# Mutations in a nanobody designed against PqqD

The target was coenzyme PQQ synthesis protein D (PqqD) from Bacteroidaceae.

Target sequence: MYRVKPGYTLEDIAGQKVLMAPAIGTVDYTKMLVLSESAALVVNCLREKALSFDELVRVLLEEYEIDEATVSGELAVLLEQLDDLKILL

Starting nanobody, numbered sequentially: QVQLVESGGGLVQAGGSLRLSCAASESISSFNAMGWFRQAPGPEREFVATIYMSSGSTYYRNSVKGRFTISRDNAKNTVYLQMNNMKPEDTAVYYCAAARSIGLFHAGDYDYWGQGTQVTVSS

Computed backbone of the complex, before any changes:
């Protein structure tokens, strides 16, 4: 099961989806992560509740016309990137 | 303004090889990933290959795995697609793409695009 840590916010800055780390005091704009539209969908789901890998694959397949093998491979990359950045619980 | 310029396309016999190049106007290490897409007649650009700049990891569409190799040269700000054992179904316009964003599931997730280079494989 995957979940985003509390306090992360998703902002639309200059037409880009940007994930902002929780601020303790002032906002640190050097800690912004640019997300694709597809990744923003994933992150918003994981900000609301914990979801499994298969549930996230299903969300992406319902939204986009892409093959399941591609979705599974790229989702694994995305989740690894988020985990490496300590964004996931 | 990021510019991507593809080169190396042309006509090749089935079973032959071509190498495509994509020169970027800035350091390719500044991107999360670069990749190749192709478009035959039809509305969609089909994923071919991706290389992630930080890890060097590569991913391929199944139909080209083992025949195509994506690689990079950071010093030349260039990404390559080596295409071996080419087949008529590989005929398409090939596009270079790059992204600073993460989460790259389809063509719409890439931020920058080249103009494309025609690849034609005769039987």
């Amino acid at each position: 099961m995957y979940r985003v840590k509390p306090g992360y916010t998703l902002e639309d800055i200059a037409g880009q989806k940007v994930l902002m780390a929780p601020a303790i005091g002032t906002v640190d704009y050097t800690k912004m992560l640019v997300l694709s539209e597809s990744a923003a969908l994933v992150v918003n789901c994981l900000r609301e509740k914990a979801l499994s890998f298969d549930e996230l694959v299903r969300v992406l397949l319902e939204e986009y016309e892409i093959d399941e093998a591609t979705v599974s491979g790229e989702l694994a990359v995305l989740l690894e990137q988020l985990d490496d950045l300590k964004i996931l619980l | 303004q990021v510019q991507l310029v593809e080169s190396g396309g042309g006509l090749v016999q089935a079973g032959g090889s071509l190498r495509l190049s994509c020169a970027a106007s800035e350091s390719i290490s500044s991107f999360n990933a670069m990749g190749w897409f192709r478009q035959a007649p039809g509305p969609e650009r089909e994923f071919v290959a991706t290389i992630y700049m930080s890890s060097g990891s590569t991913y391929y569409r199944n139909s080209v795995k083992g025949r195509f190799t994506i690689s990079r040269d950071n010093a030349k700000n260039t990404v390559y697609l080596q295409m071996n054992n080419m087949k008529p179904e590989d005929t398409a316009v090939y596009y270079c793409a790059a992204a600073r964003s993460i989460g790259l599931f389809h063509a719409g997730d890439y931020d920058y695009w080249g103009q494309g280079t025609q690849v034609t494989v005769s039987s």

Nothing was measured experimentally; all structures and effects on binding were computational predictions.

## S101->A + I102->L + H106->F

With S101->A + I102->L + H106->F, the candidate was predicted to fall far short of the starting design, the initial running best. In the original CDR3, S101 and I102 lay along target L33 to S36, while H106 hydrogen-bonded to target S38. The mutant could not be placed reliably, leaving the responsible mutation unidentified.

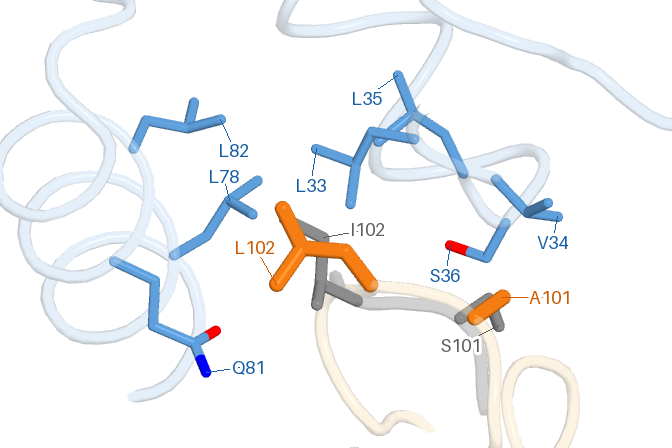
I102->L + S101->A near target L33 to S36, with old side chains gray, new ones orange and target residues blue. Throughout, dashed lines are the polar contacts of just the one model drawn; only those that persist from model to model count as bonds in the text.

## G103->Y + L104->R

G103->Y + L104->R appeared highly unfavorable to predicted binding. The G103 backbone had hydrogen-bonded to target S36, and L104 had only grazed target E74. No dependable pose emerged, perhaps because the loop could not accommodate the added bulk or charge.

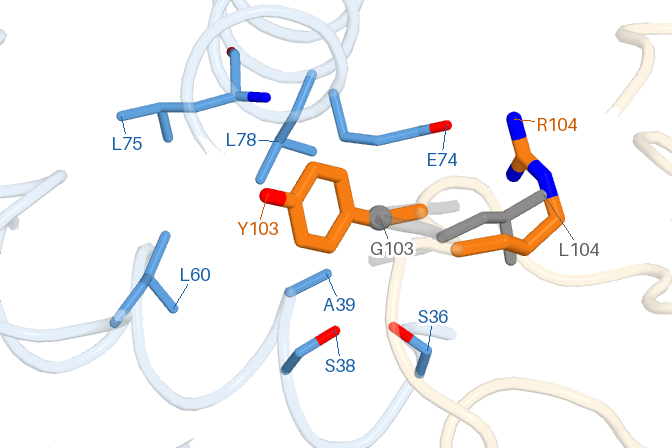
G103->Y + L104->R near target S36, S38 and E74.

## S54->R + F105->L + A107->G

Following S54->R + F105->L + A107->G, modelled binding was severely impaired. S54 and A107 had lacked stable contacts, whereas F105 had nestled among target S38, L60, E74, L75 and L78. Losing that ring was a plausible cause, although the candidate's pose was too uncertain to tell.

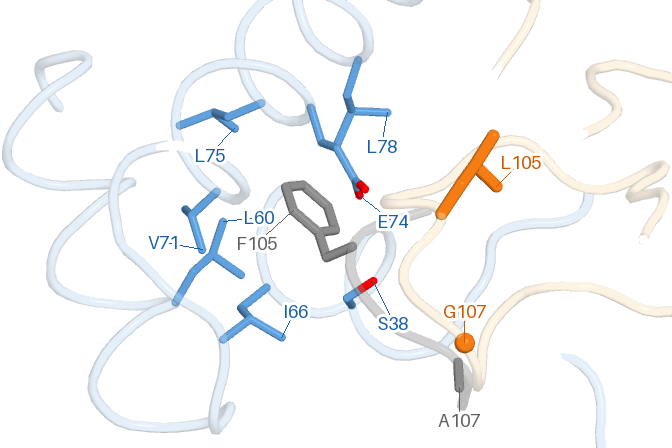
F105->L + A107->G near target L60, L75 and L78.

## Y52->F

In silico, Y52->F lowered the expected affinity sharply. Y52, in CDR2, had hydrogen-bonded to target E74 and rested against target V77. Removing only its hydroxyl left no convincing pose, suggesting that the bond to the carboxylate helped anchor the binder.

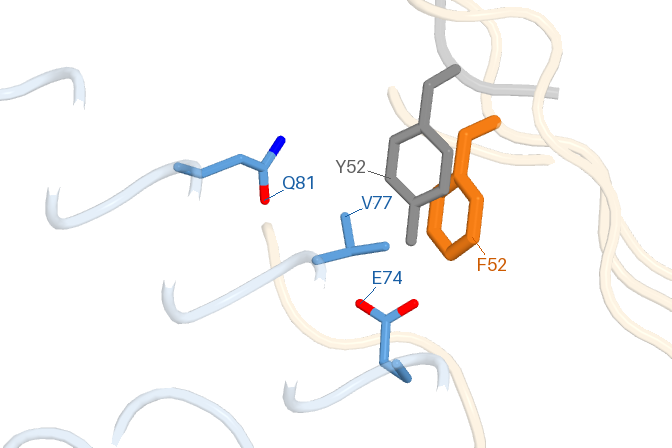
Y52->F near target E74, V77 and Q81.

## H106->F + A107->G

The next candidate carried H106->F + A107->G, which helped predicted binding and gave a new running best. H106 had bonded to target S38 and touched target Y64 and I66. In a shifted pose, F106 kept the latter two, added target T70, V71 and E74, and bonded to that glutamate through its backbone. G107 merely brushed target Y64.

Binder F47, in the framework, now met target I66 and T70, and binder T50 bonded to target E74. In exchange, S101 lost its packing and I102 its backbone bond to target V34. Phenylalanine may have suited this largely nonpolar patch while glycine eased the loop's turn, but their contributions were not separated.

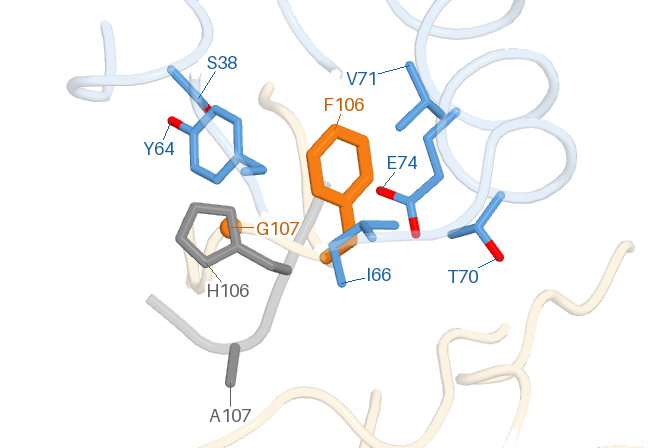
H106->F + A107->G near target Y64, I66, V71 and E74.

## Y110->A

The binder was altered by Y110->A; its predicted grip tightened, and the mutation was retained. Neither residue made lasting contact with the target, so the effect was presumably indirect. Binder N62 and I102 gained backbone hydrogen bonds to target D67 and S36, respectively, while I102 withdrew from target L78 and L82.

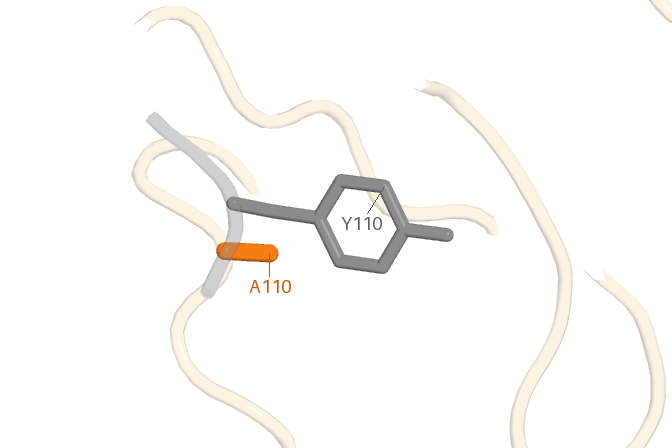
Y110->A, with no target residue near enough to draw.

## Y52->F + G103->D + F105->S

When assessed, Y52->F + G103->D + F105->S was predicted to underperform the running best by a wide margin. Y52 and the F105 backbone had both bonded to target E74, while G103 had sat loosely beside target S36, S38, A39 and L78. No reliable pose resulted. The missing Y52 hydroxyl, already costly alone, probably contributed.

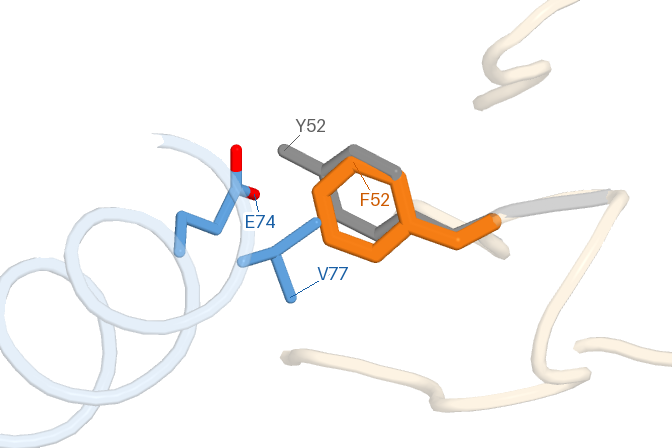
Y52->F near target E74 and V77, with the candidate superimposed on the earlier pose.

## Y59->N + I102->T + L104->F

Placed in the running best, Y59->N + I102->T + L104->F seemed strongly unfavorable to computed binding. N59 lost the tyrosine's contact with target V77, and T102 traded target Q81 for L33 to L35. L104 had by now taken over much of the original F105 site, against target S38, L60, E74 and L78. F104 additionally reached target A39, V42 and L75, but binder T50 lost its bond to target E74. Broader packing evidently did not offset the losses.

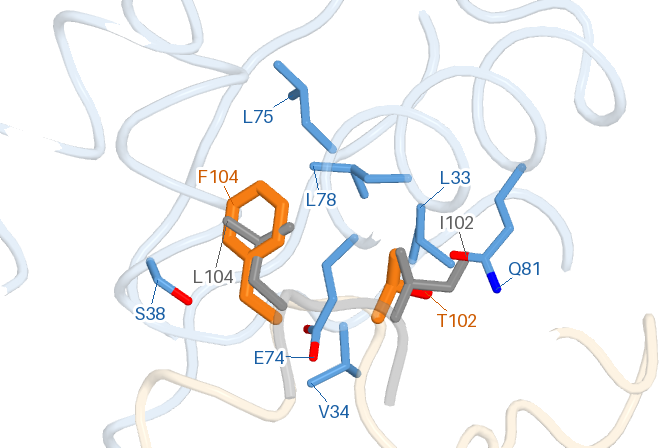
L104->F + I102->T near target L33, S38, L75 and L78.

## Y59->L + L104->M + G107->H

After Y59->L + L104->M + G107->H, the complex showed much weaker predicted binding. M104 kept the leucine's contacts and added target L75, and H107 settled against target Y64. L59, however, neither bonded to the backbone of target G73 nor reached target V77. This may have loosened the neighboring interface, since binder T50 and Y52 also stopped packing against target E74.

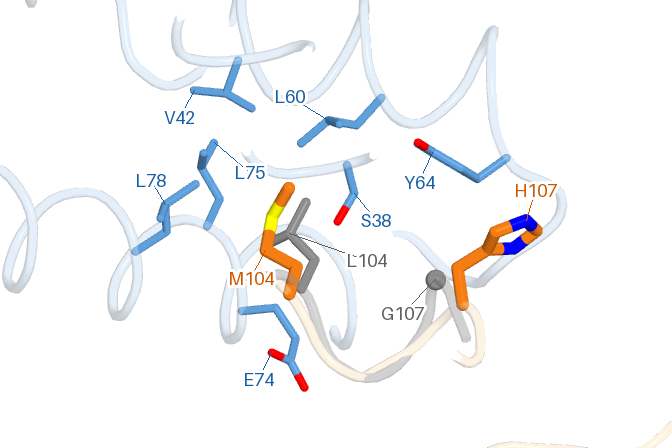
L104->M + G107->H near target L60, Y64 and L75.

## G107->P

G107->P was computed to reduce affinity greatly. Glycine had only skimmed target Y64, and proline made no persistent contact. Elsewhere, binder F47 left target I66, binder N62 lost its bond to target D67, and binder E44 approached the similarly charged target E65. The loop may have needed a backbone geometry that proline's ring forbade.

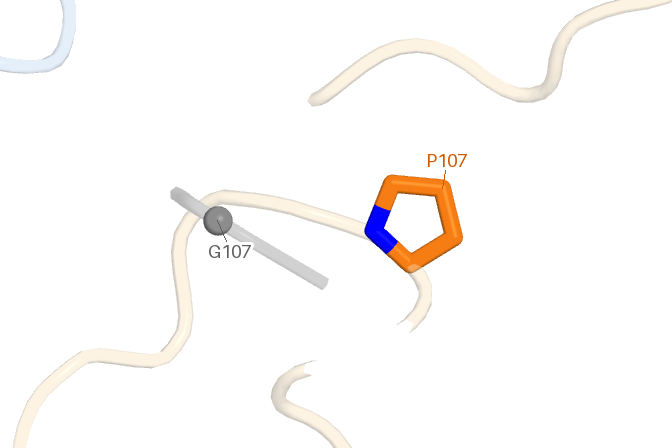
G107->P, with the old binder superimposed on the new pose and no target residue within drawing range.

## A99->S + S101->A + I102->L

A99->S + S101->A + I102->L came next; it aided predicted binding, and the candidate became the running best. Position 99 stayed out of the interface. A101 packed against target V34 and L35, where serine had made little contact. L102 kept the backbone bonds to target S36 and the contact with Q81, adding target L33 and L78. Better nonpolar packing was the likely benefit. The same mutations at 101 and 102 had fared poorly in the first candidate, so context appeared to matter.

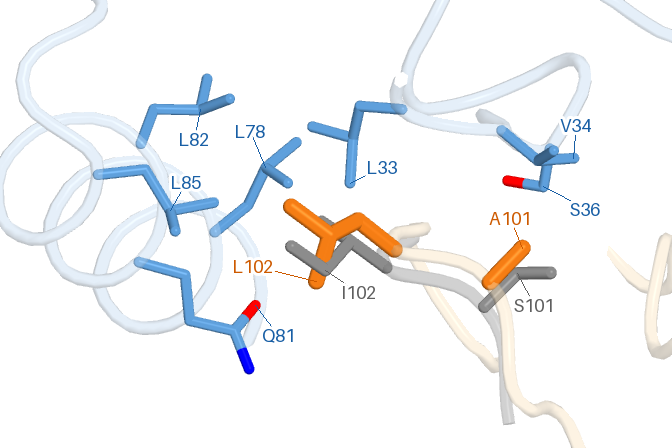
I102->L + S101->A near target L33, V34, L78 and Q81.

## Y59->N

Altering the binder by Y59->N loosened its modelled hold. Tyrosine had lain along the target helix at G73, E74 and V77, bonding to the G73 backbone. Asparagine bonded to the backbone of target T70 instead and lost target G73 and V77, apparently being too short to cover the same surface.

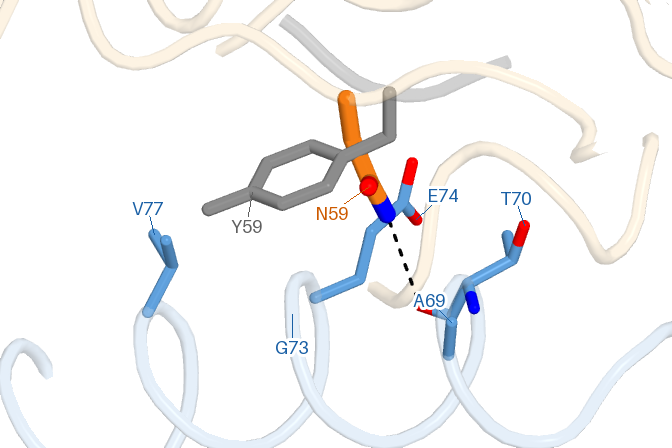
Y59->N near target T70, G73, E74 and V77.

## M53->W + S99->A + L102->T

The candidate bearing M53->W + S99->A + L102->T was predicted to perform far below the running best. Positions 53 and 99 had no stable target contact before or after. T102 gained target L35 and a backbone bond to V34 but gave up target L78 and Q81, a plausible cost of a shorter, polar side chain. Binder T50 also lost its bond to target E74.

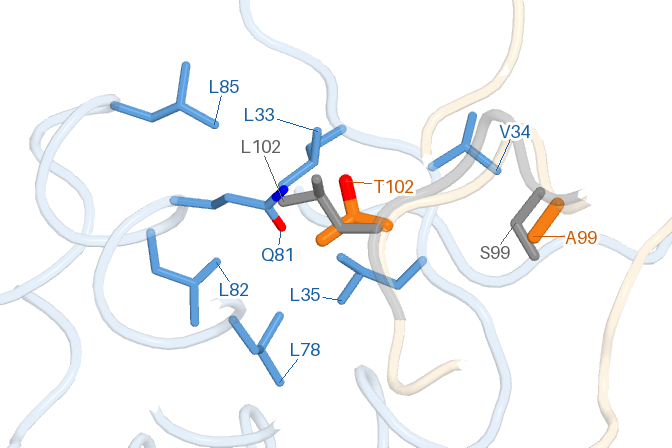
L102->T + S99->A near target L33, L35, L78 and Q81.

## Y52->L + Y59->L + A101->I

Y52->L + Y59->L + A101->I seemed very detrimental to predicted binding. It removed both tyrosines' hydrogen bonds, to target E74 and G73, and enlarged the side chain facing target V34 and L35. Without a trustworthy pose, lost bonding could not be distinguished from crowding.

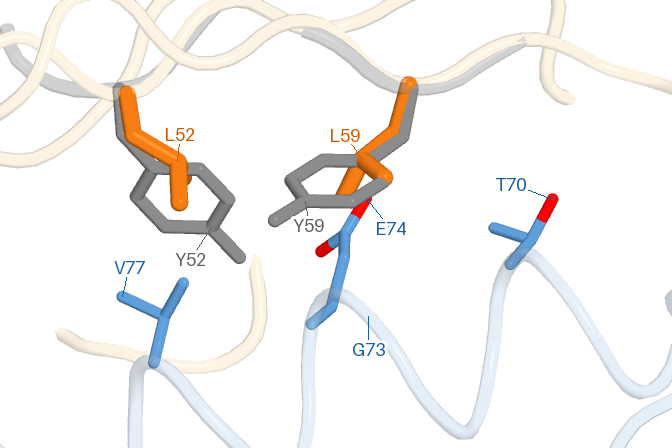
Y59->L + Y52->L near target G73, E74 and V77, with the candidate overlaid on the earlier pose.

## L102->V + G107->Y

Following L102->V + G107->Y, computed binding deteriorated markedly. V102 preserved the backbone bonds to target S36 but lost the packing against target L33, L78 and Q81. Y107 gained contact with target S38 and Y64. Valine's shorter reach, the loss of glycine's flexibility, or both could have been responsible.

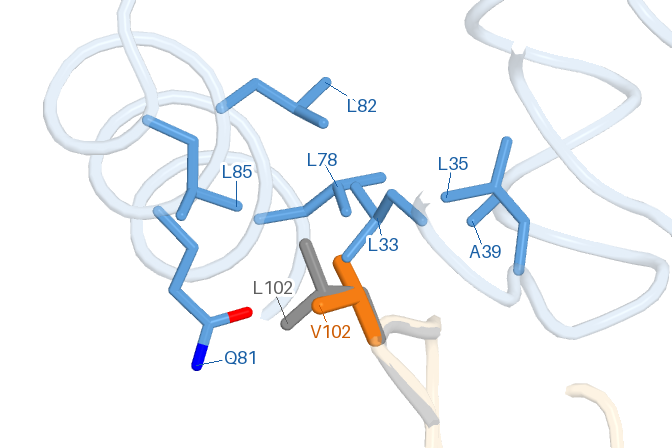
L102->V near target L33, L78 and Q81.

## A101->S + L102->T

In silico, A101->S + L102->T caused a large drop in expected affinity. S101 only grazed target V34 and L35, where alanine had packed. T102 again lost target L78 and Q81 while gaining a backbone bond to target V34. Nonpolar packing here seemed worth more than an extra hydrogen bond.

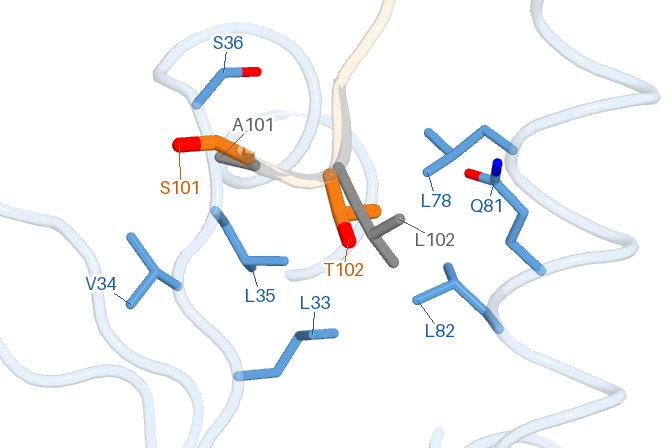
L102->T + A101->S near target V34, L35, L78 and Q81.

## Y59->K + L104->F

Another candidate combined Y59->K + L104->F, which badly hurt predicted binding. Y59 had covered target G73, E74 and V77, and L104 had sat against target L60 and L78. No credible pose was found, so the contacts could not apportion the loss.

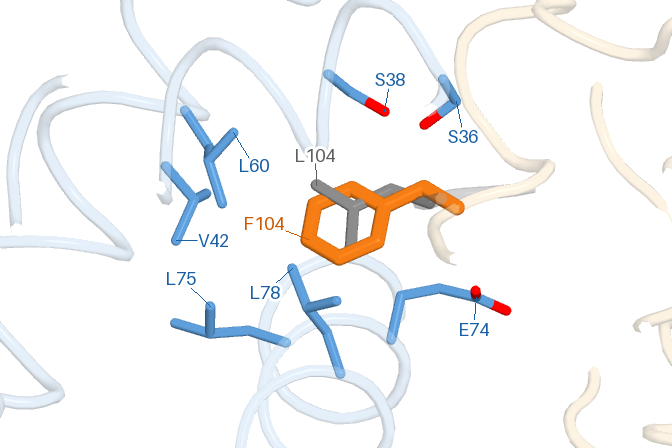
L104->F near target S38, L60, E74 and L78.

## D109->T

The binder was changed by D109->T, and its predicted grip slackened greatly. Aspartate had hydrogen-bonded to target S36 and S38 and to the backbone of target E37 and S38; threonine made only glancing contact. The carboxylate probably capped the start of the target helix, whose exposed amides would favor a negative charge.

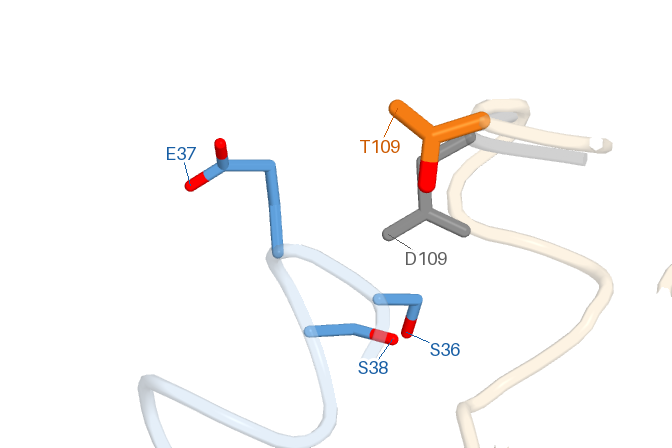
D109->T near target S36, E37 and S38.

## The resulting design and the target's preferences

The best design overall carried A99->S + S101->A + I102->L + H106->F + A107->G + Y110->A. It was predicted to bind far better than the starting nanobody, with a confidently modelled interface.

Final sequence: QVQLVESGGGLVQAGGSLRLSCAASESISSFNAMGWFRQAPGPEREFVATIYMSSGSTYYRNSVKGRFTISRDNAKNTVYLQMNNMKPEDTAVYYCAASRALGLFFGGDADYWGQGTQVTVSS

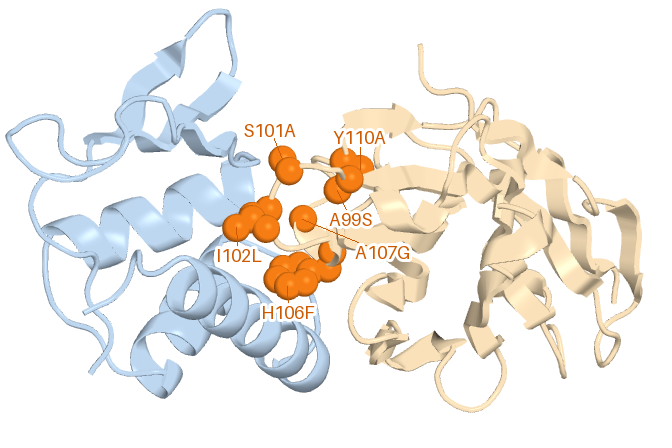
The final complex, with the target pale blue, the binder pale orange and side chains differing from the start as orange spheres.

The predictions favored a nonpolar CDR3 held by polar anchors. Binder A101 and L102 covered target L33 to S36, L104 sat against target L60 and L78, and aromatic F106 faced target Y64, I66 and V71. The best-supported anchors, each mutated alone, were tyrosines at binder 52 and 59, bonding to target E74 and G73, and aspartate at 109, bonding to target S36 to S38. Glycine at binder 107 and alanine at 110 were preferred despite little contact.

The predictions argued against removing those anchors or placing proline at binder 107. On the weaker evidence of combined mutations, they also disfavored threonine or valine at 102, replacements at 103 to 105, and bulky rings at 107, even where these added contacts.